The surface this minibinder covers runs from a helix across neighbouring strands and loops of its target, a START-like domain-containing protein from Flavobacteriales. The binder is a helical chain of 78 residues that meets this surface mainly with its fifth and last helix.

The target's sequence is: MIVMVKFELEYPVKSSVKVLYDSLIDSSKLTEWFCDEITLYDNGKKMEFFWEGSGQLASIVGKKDKQFIRFQWDDDEDDTYFEMRIQIDEITNDVALLITDFAEEDEVEESKMLWDNQIRDLFITLGA

The starting binder, which is the first running best, is: MSRLERVKETGSAADWLWLMLEATDEEFEEFFRRNPEKGEKLEKIREYRRKAKEAYEKGASPQAYYLLVRLARRAYRQ

In silico complex, binder last:
Amino acid sequence: MIVMVKFELEYPVKSSVKVLYDSLIDSSKLTEWFCDEITLYDNGKKMEFFWEGSGQLASIVGKKDKQFIRFQWDDDEDDTYFEMRIQIDEITNDVALLITDFAEEDEVEESKMLWDNQIRDLFITLGA
Amino acid sequence: MSRLERVKETGSAADWLWLMLEATDEEFEEFFRRNPEKGEKLEKIREYRRKAKEAYEKGASPQAYYLLVRLARRAYRQ
Repeated sequence: MIVMVKFELEYPVKSSVKVLYDSLIDSSKLTEWFCDEITLYDNGKKMEFFWEGSGQLASIVGKKDKQFIRFQWDDDEDDTYFEMRIQIDEITNDVALLITDFAEEDEVEESKMLWDNQIRDLFITLGA
Repeated sequence: MSRLERVKETGSAADWLWLMLEATDEEFEEFFRRNPEKGEKLEKIREYRRKAKEAYEKGASPQAYYLLVRLARRAYRQ
């Protein structure tokens, strides 16, 4: 039986909420840090993400403006997802990006490393 | 124990990286001959492997091939 582990990552971000959220939802922005190319389907409810010409289709299964976007890979069996969420400290107004993802137990550390690399690229595009 | 036996017995992330990126085509096909119940998924997994190996051999970043290996492993287990 496959055991999927939910894991979370938190990245402090020096960016406005609007600029950060645009980078999470806009296909032209996502191709600056997350993948190489995107094709949109179903009036933008699905995104096919390409790495090196290999496309992987995902559905947007939840989003709320300036708060989060959640994706589900169409090929996966399906109580898992990955999510990008903006958190704002009510007192300091510090902004953080929270990543939620699922992986098999022995994939978790490598998955975290891949997210670290992609988020580094995101921060470069943001000028953070 | 042979590497094919280990992939079948443990099926770890490392075993799947080997099967997809380093095993010969003959070894890959032999693995599926030994596990024929997954025949319908074999063509999808073979496509993932072709693309992952191409990216790996040209020196692409790990993002280009780790997702494909991860998806192949999950397709096999579904």

The structures and binding effects described here may be plausible, but all are computed rather than measured.

Binder Lys58, in the fourth helix, forms a salt bridge with target Glu52. Suppose someone swaps in Lys58Leu: is that an upgrade for binding?

No, the prediction is more of a wash, and the running best stays. Leucine finds no steady partner on the target, which suggests that this salt bridge is dispensable.

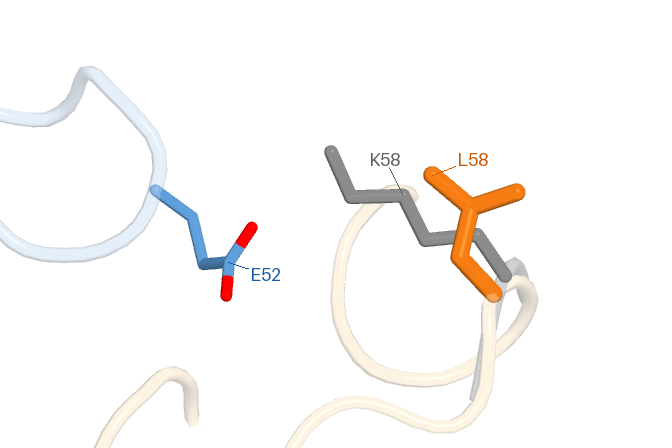
Lys58Leu is shown with the old side chain in gray, the new one in orange and target Glu52 in blue. These views use one predicted model apiece and draw its polar contacts as dashes; the text follows the consensus of the predictions, so the two can differ.

Near the end of the fifth helix, binder Arg77 rests against target Ile2 and pairs with Glu104. Does Arg77Gly strengthen or weaken the complex?

It is predicted to do neither and is not kept. Glycine loses both contacts, but new ones elsewhere may compensate, including a salt bridge from binder Lys41 to target Glu77.

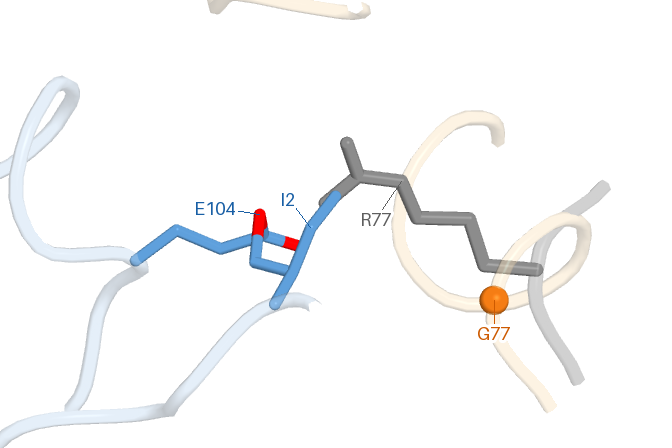
Arg77Gly is shown with target Ile2 and Glu104.

Binder Glu5 and Thr10, in the first helix, have no lasting target contact, while Tyr66, in the fifth, lies against target Glu110 and Leu114. After Glu5Gln, Thr10Asn and Tyr66Phe, does the binder attach better?

No, it is expected to attach about as before, so none is kept. Phenylalanine touches the same two residues, suggesting that the tyrosine hydroxyl adds little. Binder Arg74 also gains a hydrogen bond to target Thr80.

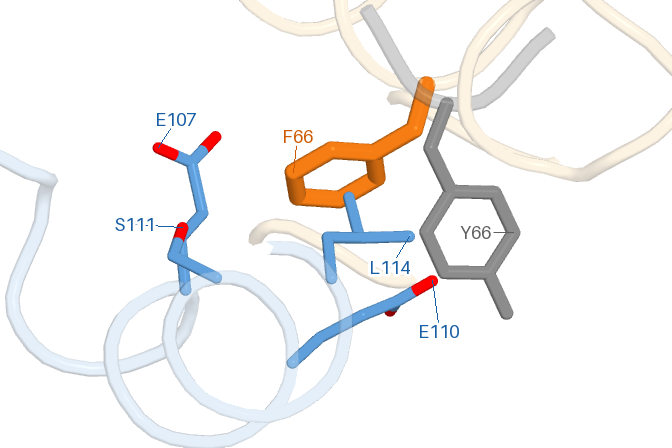
Tyr66Phe is shown with target Glu107, Glu110, Ser111 and Leu114.

From the fifth helix, binder Arg70 hydrogen-bonds to the backbone of target Phe102 and leans on Glu107. Does Arg70His raise, lower or preserve binding?

It lowers predicted binding and is dropped. The variant cannot be placed reliably on the target, so its contacts are unknown. Histidine, shorter and mostly uncharged, probably cannot match arginine's reach or its attraction to acidic neighbours.

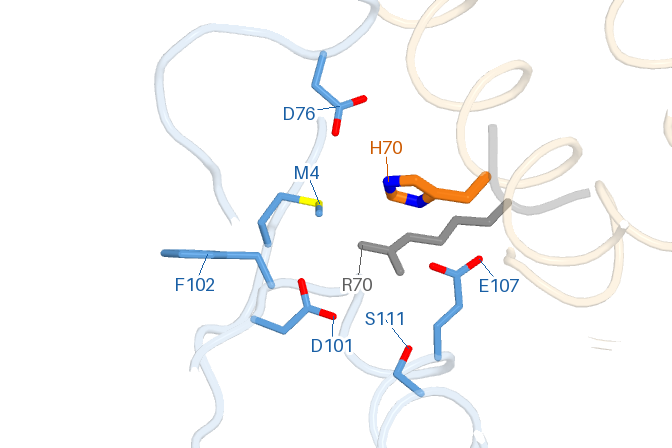
Arg70His is shown with target residues including Phe102 and Glu107.

Binder Arg73, one turn further along, forms salt bridges with target Glu104, Asp106 and Glu107. Would swapping in Arg73Phe be an upgrade?

No, it is a large predicted downgrade and is discarded. No dependable binding arrangement emerges. The likely reason is that a neutral ring leaves three clustered acidic side chains without their positive partner.

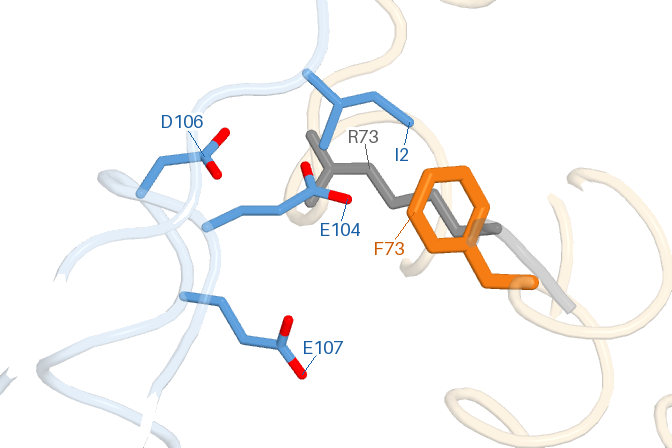
Arg73Phe is shown with target Ile2, Glu104, Asp106 and Glu107.

Binder Tyr48, in the fourth helix, hydrogen-bonds to target Asp75, binder Arg73 engages the acidic cluster, and the binder's terminal Gln78 touches target Glu77. Do Tyr48Asn, Arg73His and Gln78Asp together strengthen or weaken the complex?

They greatly weaken the modelled complex, and none is kept. The binder's placement becomes uncertain. Losing Arg73 is a plausible cause, and the added aspartate may repel nearby target acids, but this variant cannot separate the three effects.

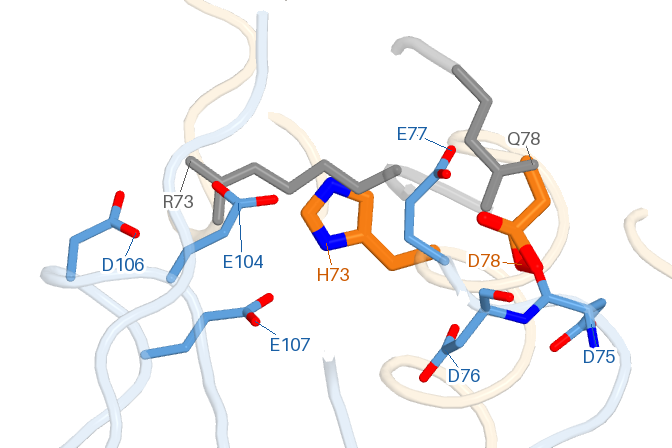
Arg73His and Gln78Asp are shown with target residues including Glu77, Glu104, Asp106 and Glu107.

Tyr48Ile alone removes the binder side chain that hydrogen-bonds to target Asp75. Could you say whether the binder then attaches better?

No, its computed attachment is about as before, and the starting design remains the running best. Isoleucine makes no steady target contact, so the hydrogen bond appears to contribute little.

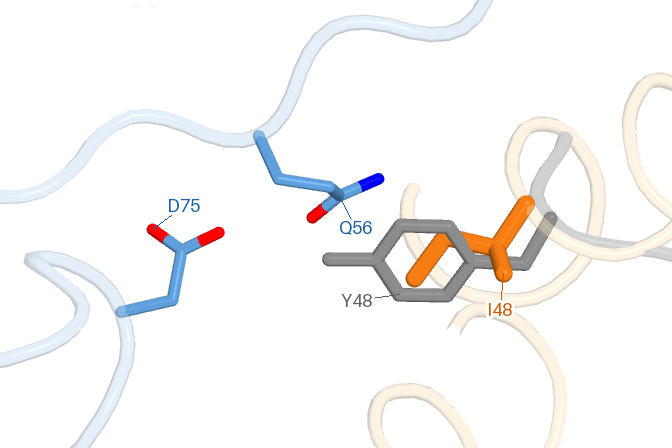
Tyr48Ile is shown with target Gln56 and Asp75.

Arg73Tyr puts a hydroxyl-bearing ring where the binder's arginine pairs with target Glu104, Asp106 and Glu107. Is binding raised, lowered or preserved?

Predicted binding is lowered sharply, and the arginine stays. The variant has no trustworthy position on the target. A hydroxyl can donate a hydrogen bond, but that seems a poor substitute for a positive charge shared among three carboxylates.

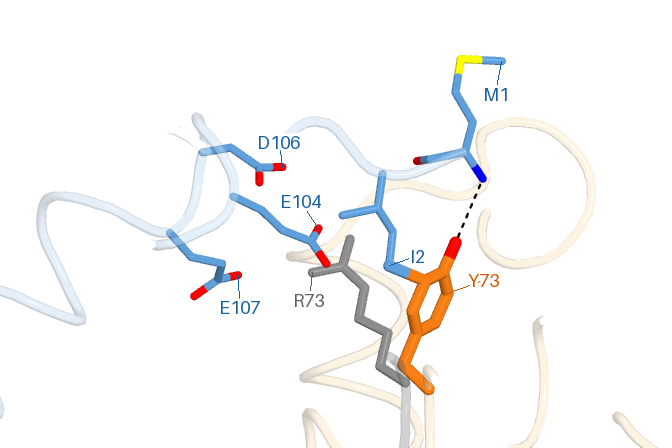
Arg73Tyr is shown with target residues including Glu104, Asp106 and Glu107.

Binder Leu71, in the fifth helix, sits against target Gln56. Suppose someone makes the mutation Leu71Gln: is that an upgrade?

Yes, it is a predicted upgrade and becomes the running best. The new glutamine hydrogen-bonds to target Gln56. An amide probably suits this polar neighbour better than leucine, which can touch it but cannot satisfy its hydrogen-bonding groups.

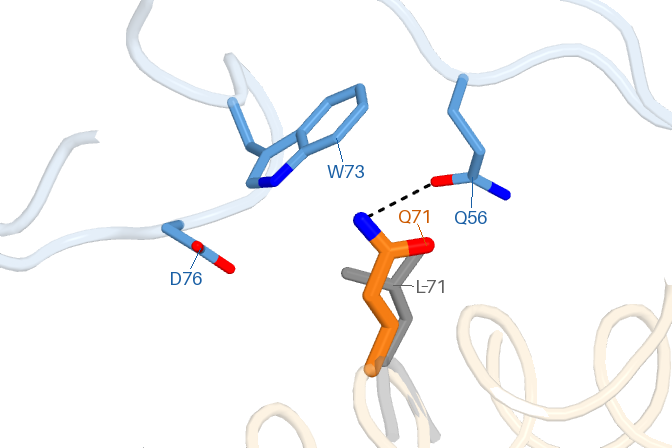
Leu71Gln is shown with target Gln56, Trp73 and Asp76.

Binder Lys51, in the fourth helix, only grazes target Ser54 and Gly55. Does adding Lys51Tyr strengthen or weaken the complex?

It does neither in the prediction and is left out. The ring settles against target Gly53 and Ser54, but extra contact with these small residues apparently brings little benefit.

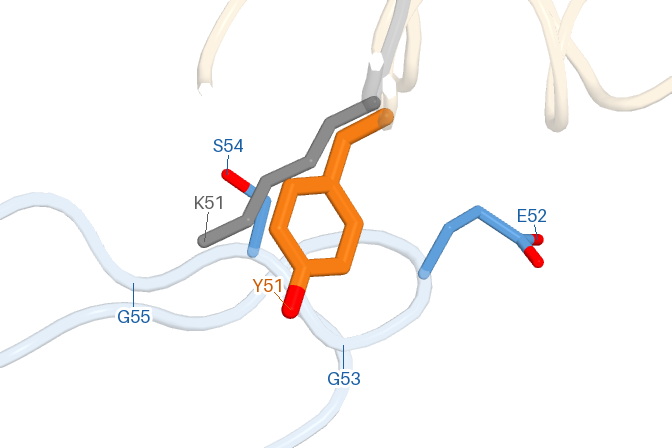
Lys51Tyr is shown with target Glu52, Gly53, Ser54 and Gly55.

Binder Leu67, in the fifth helix, nestles against target Trp51, Gln56 and Trp73. Does the binder attach better after Leu67Val?

No, it is predicted to attach less well, so leucine stays. Valine retains only the contact with Trp51. It is still hydrophobic, but seems too short to span the patch between the two tryptophans.

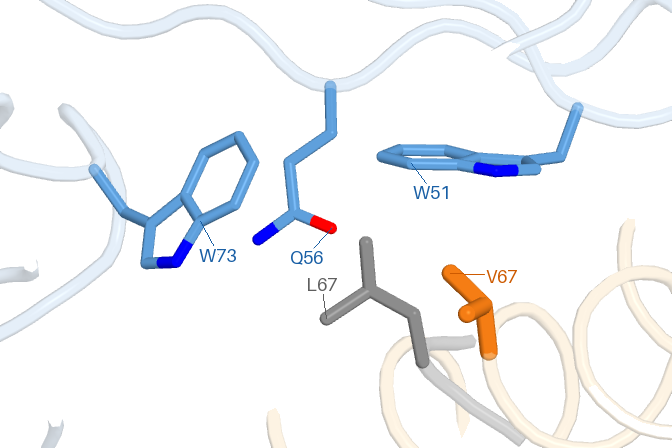
Leu67Val is shown with target Trp51, Gln56 and Trp73.

Binder Arg6, in the first helix, has no steady target partner, and Lys44, in the fourth, just brushes target Asp75. Binder Tyr66 lies on target Glu110 and Leu114. Do Arg6Ala, Lys44Glu and Tyr66Ala together raise, lower or preserve binding?

They raise predicted binding, and all three join Leu71Gln in the running best. Ala6 and Glu44 make no lasting target contact, and Ala66 only skims the tyrosine's former partners. Binder Arg70 gains a salt bridge with target Glu110, and binder Arg74 gains one with Glu104, while binder Tyr48 loses its hydrogen bond to target Asp75 and binder Gln78 leaves target Glu77. Removing the ring may let the arginines settle differently, but no single mutation can be credited.

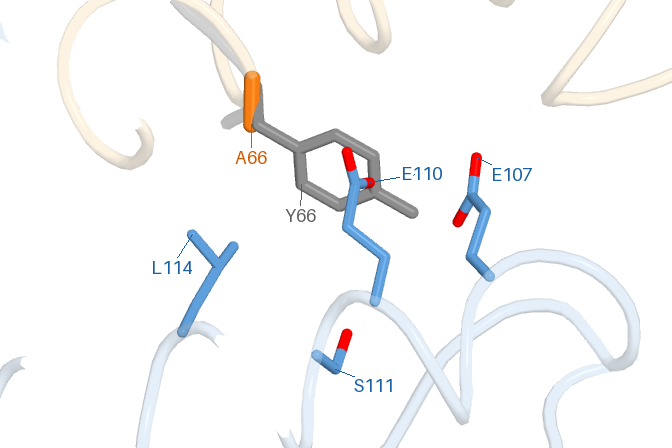
Tyr66Ala is shown with target Glu107, Glu110, Ser111 and Leu114.

Early in the fifth helix, binder Ala64 fits against target Trp51 and Glu52. Would Ala64Val be an upgrade for binding?

No, it is a large computed downgrade and is not kept. Valine touches the same residues, but binder Gln63 loses its contact with target Trp51. The site may be too tight for a bigger side chain without disturbing its neighbours.

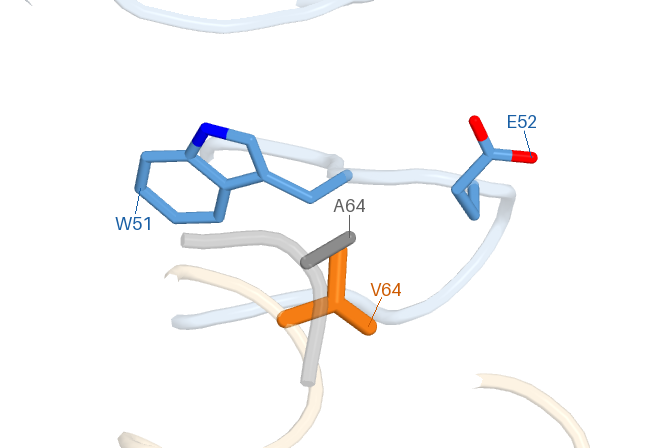
Ala64Val is shown with target Trp51 and Glu52.

Binder Leu68, within the fifth helix, makes only glancing contact with target Ser54. Does Leu68Pro strengthen or weaken the complex?

It greatly strengthens the predicted complex and enters the running best. Proline also only grazes Ser54, while binder Leu67 now rests against that serine. These small changes do not explain so large a gain. Proline usually disrupts helices, and a favorable bend here is only a conjecture.

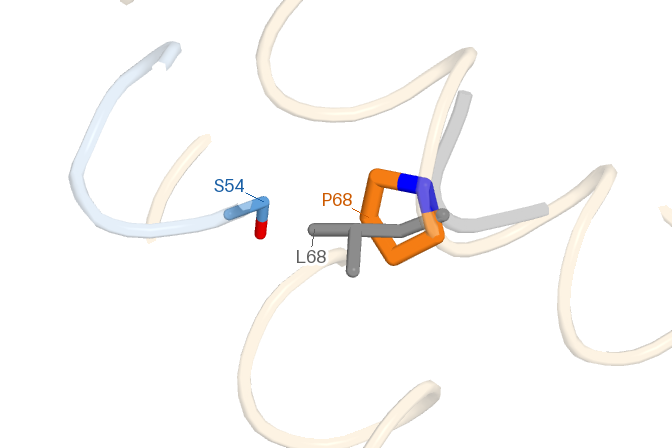
Leu68Pro is shown with target Ser54.

Binder Arg73 still bridges target Glu104, Asp106 and Glu107. Could you say whether the binder attaches better after Arg73Glu?

No, it is expected to attach far less well, and the mutation is dropped. Its position on the target is unresolved. Glutamate presumably both forfeits the salt bridges and repels the acidic cluster.

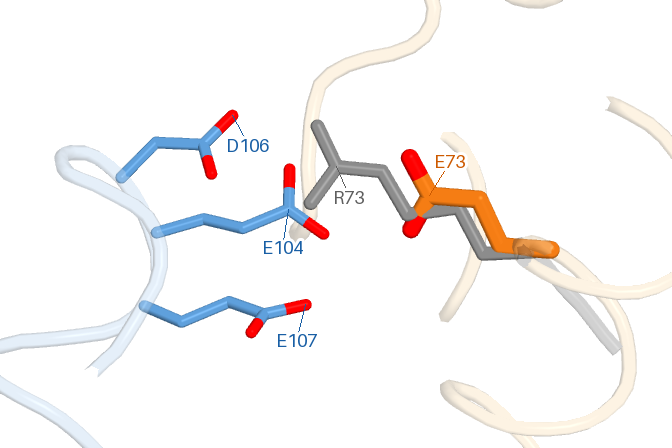
Arg73Glu is laid onto the earlier design's pose, with target Glu104, Asp106 and Glu107.

Arg73Leu offers a helix-friendly hydrophobic side chain in place of the binder arginine that pairs with those three target acids. Does it raise, lower or preserve binding?

It lowers computed binding steeply, and the running best stands. Again no reliable placement emerges. Since leucine adds neither a ring nor a negative charge, the common problem at this position is probably the loss of arginine's salt bridges.

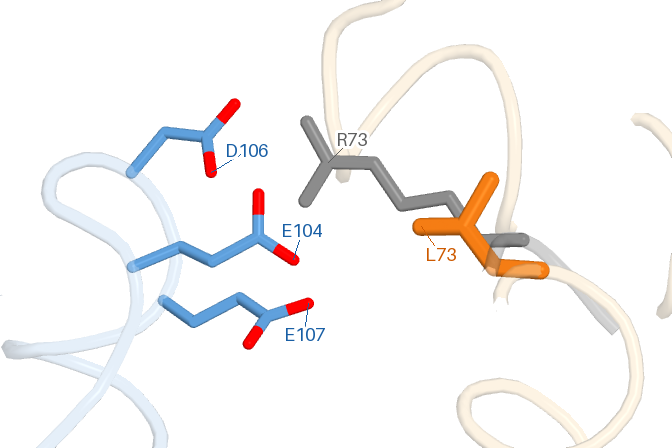
Arg73Leu is laid onto the earlier design's pose, with target Glu104, Asp106 and Glu107.

Suppose someone swaps in Ala64Lys, where the binder's alanine sits against target Trp51 and Glu52. Is that an upgrade?

No, it is a large predicted downgrade, so alanine stays. Lysine touches target Glu52 and forms a salt bridge with Asp36, and binder Ala66 gains contact with target Leu114. However, binder Ala60 leaves Glu52, and binder Gln63 loses both its contact with Trp51 and its hydrogen bond to the Leu114 backbone. As with valine, added bulk seems to unsettle the close fit.

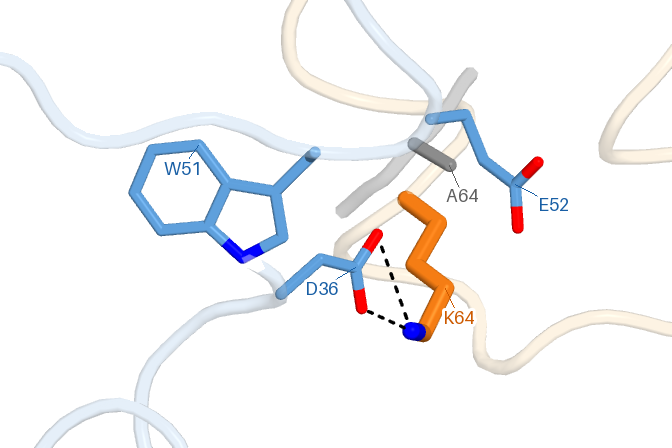
Ala64Lys is shown with target Asp36, Trp51 and Glu52.

Binder Arg74, in the fifth helix, forms salt bridges with target Glu104 and Glu107. Does Arg74Ile strengthen or weaken the complex?

It greatly weakens the modelled complex and is discarded. Isoleucine holds no steady target contact, and binder Arg70 loses its salt bridge with target Glu110 and its hydrogen bonds to Ser111 and the Glu107 backbone. The arginines appear to work as a network, with Arg74 helping to keep Arg70 in place.

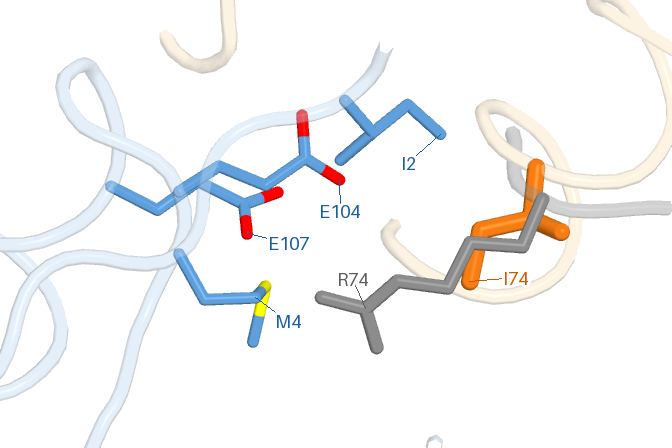
Arg74Ile is shown with target Ile2, Met4, Glu104 and Glu107.

Which design comes out best overall?

It is the one carrying Arg6Ala, Lys44Glu, Tyr66Ala, Leu68Pro and Leu71Gln. It is predicted to bind far better than the starting design, with a confidently modelled interface.

Its sequence is: MSRLEAVKETGSAADWLWLMLEATDEEFEEFFRRNPEKGEKLEEIREYRRKAKEAYEKGASPQAYALPVRQARRAYRQ

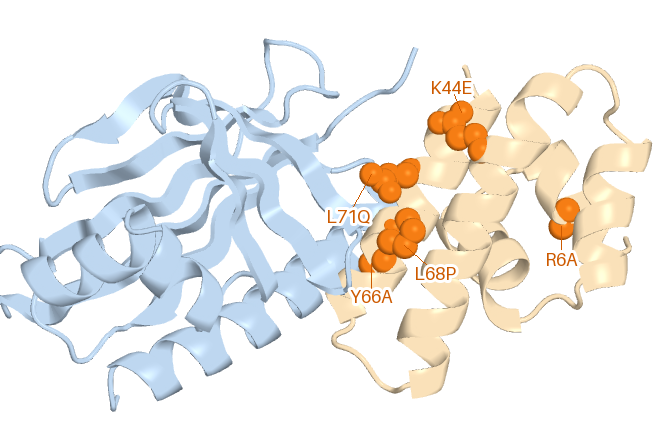
The final complex is shown with the target in pale blue, the binder in pale orange and the side chains that differ from the start as orange spheres.

What does this target want from a binder?

The predictions favor a helix that presents long, positive side chains to target Glu104, Asp106, Glu107 and Glu110. Binder Arg70, Arg73 and Arg74 fill that role, and every tested replacement lowers predicted binding. The salt bridges of binder Lys58 and Arg77 and the hydrogen bond of Tyr48 appear far less important.

Toward the target's strands, the predictions favor a matched fit: a small alanine at binder position 64, a leucine with enough reach at 67, and a hydrogen-bonding glutamine at 71 opposite target Gln56. They also favor proline at binder position 68, for unclear reasons, and do not require a ring at 66.

They argue against neutral or acidic replacements for the three central arginines, against shortening Leu67, and against enlarging Ala64, even when the larger side chain gains a salt bridge.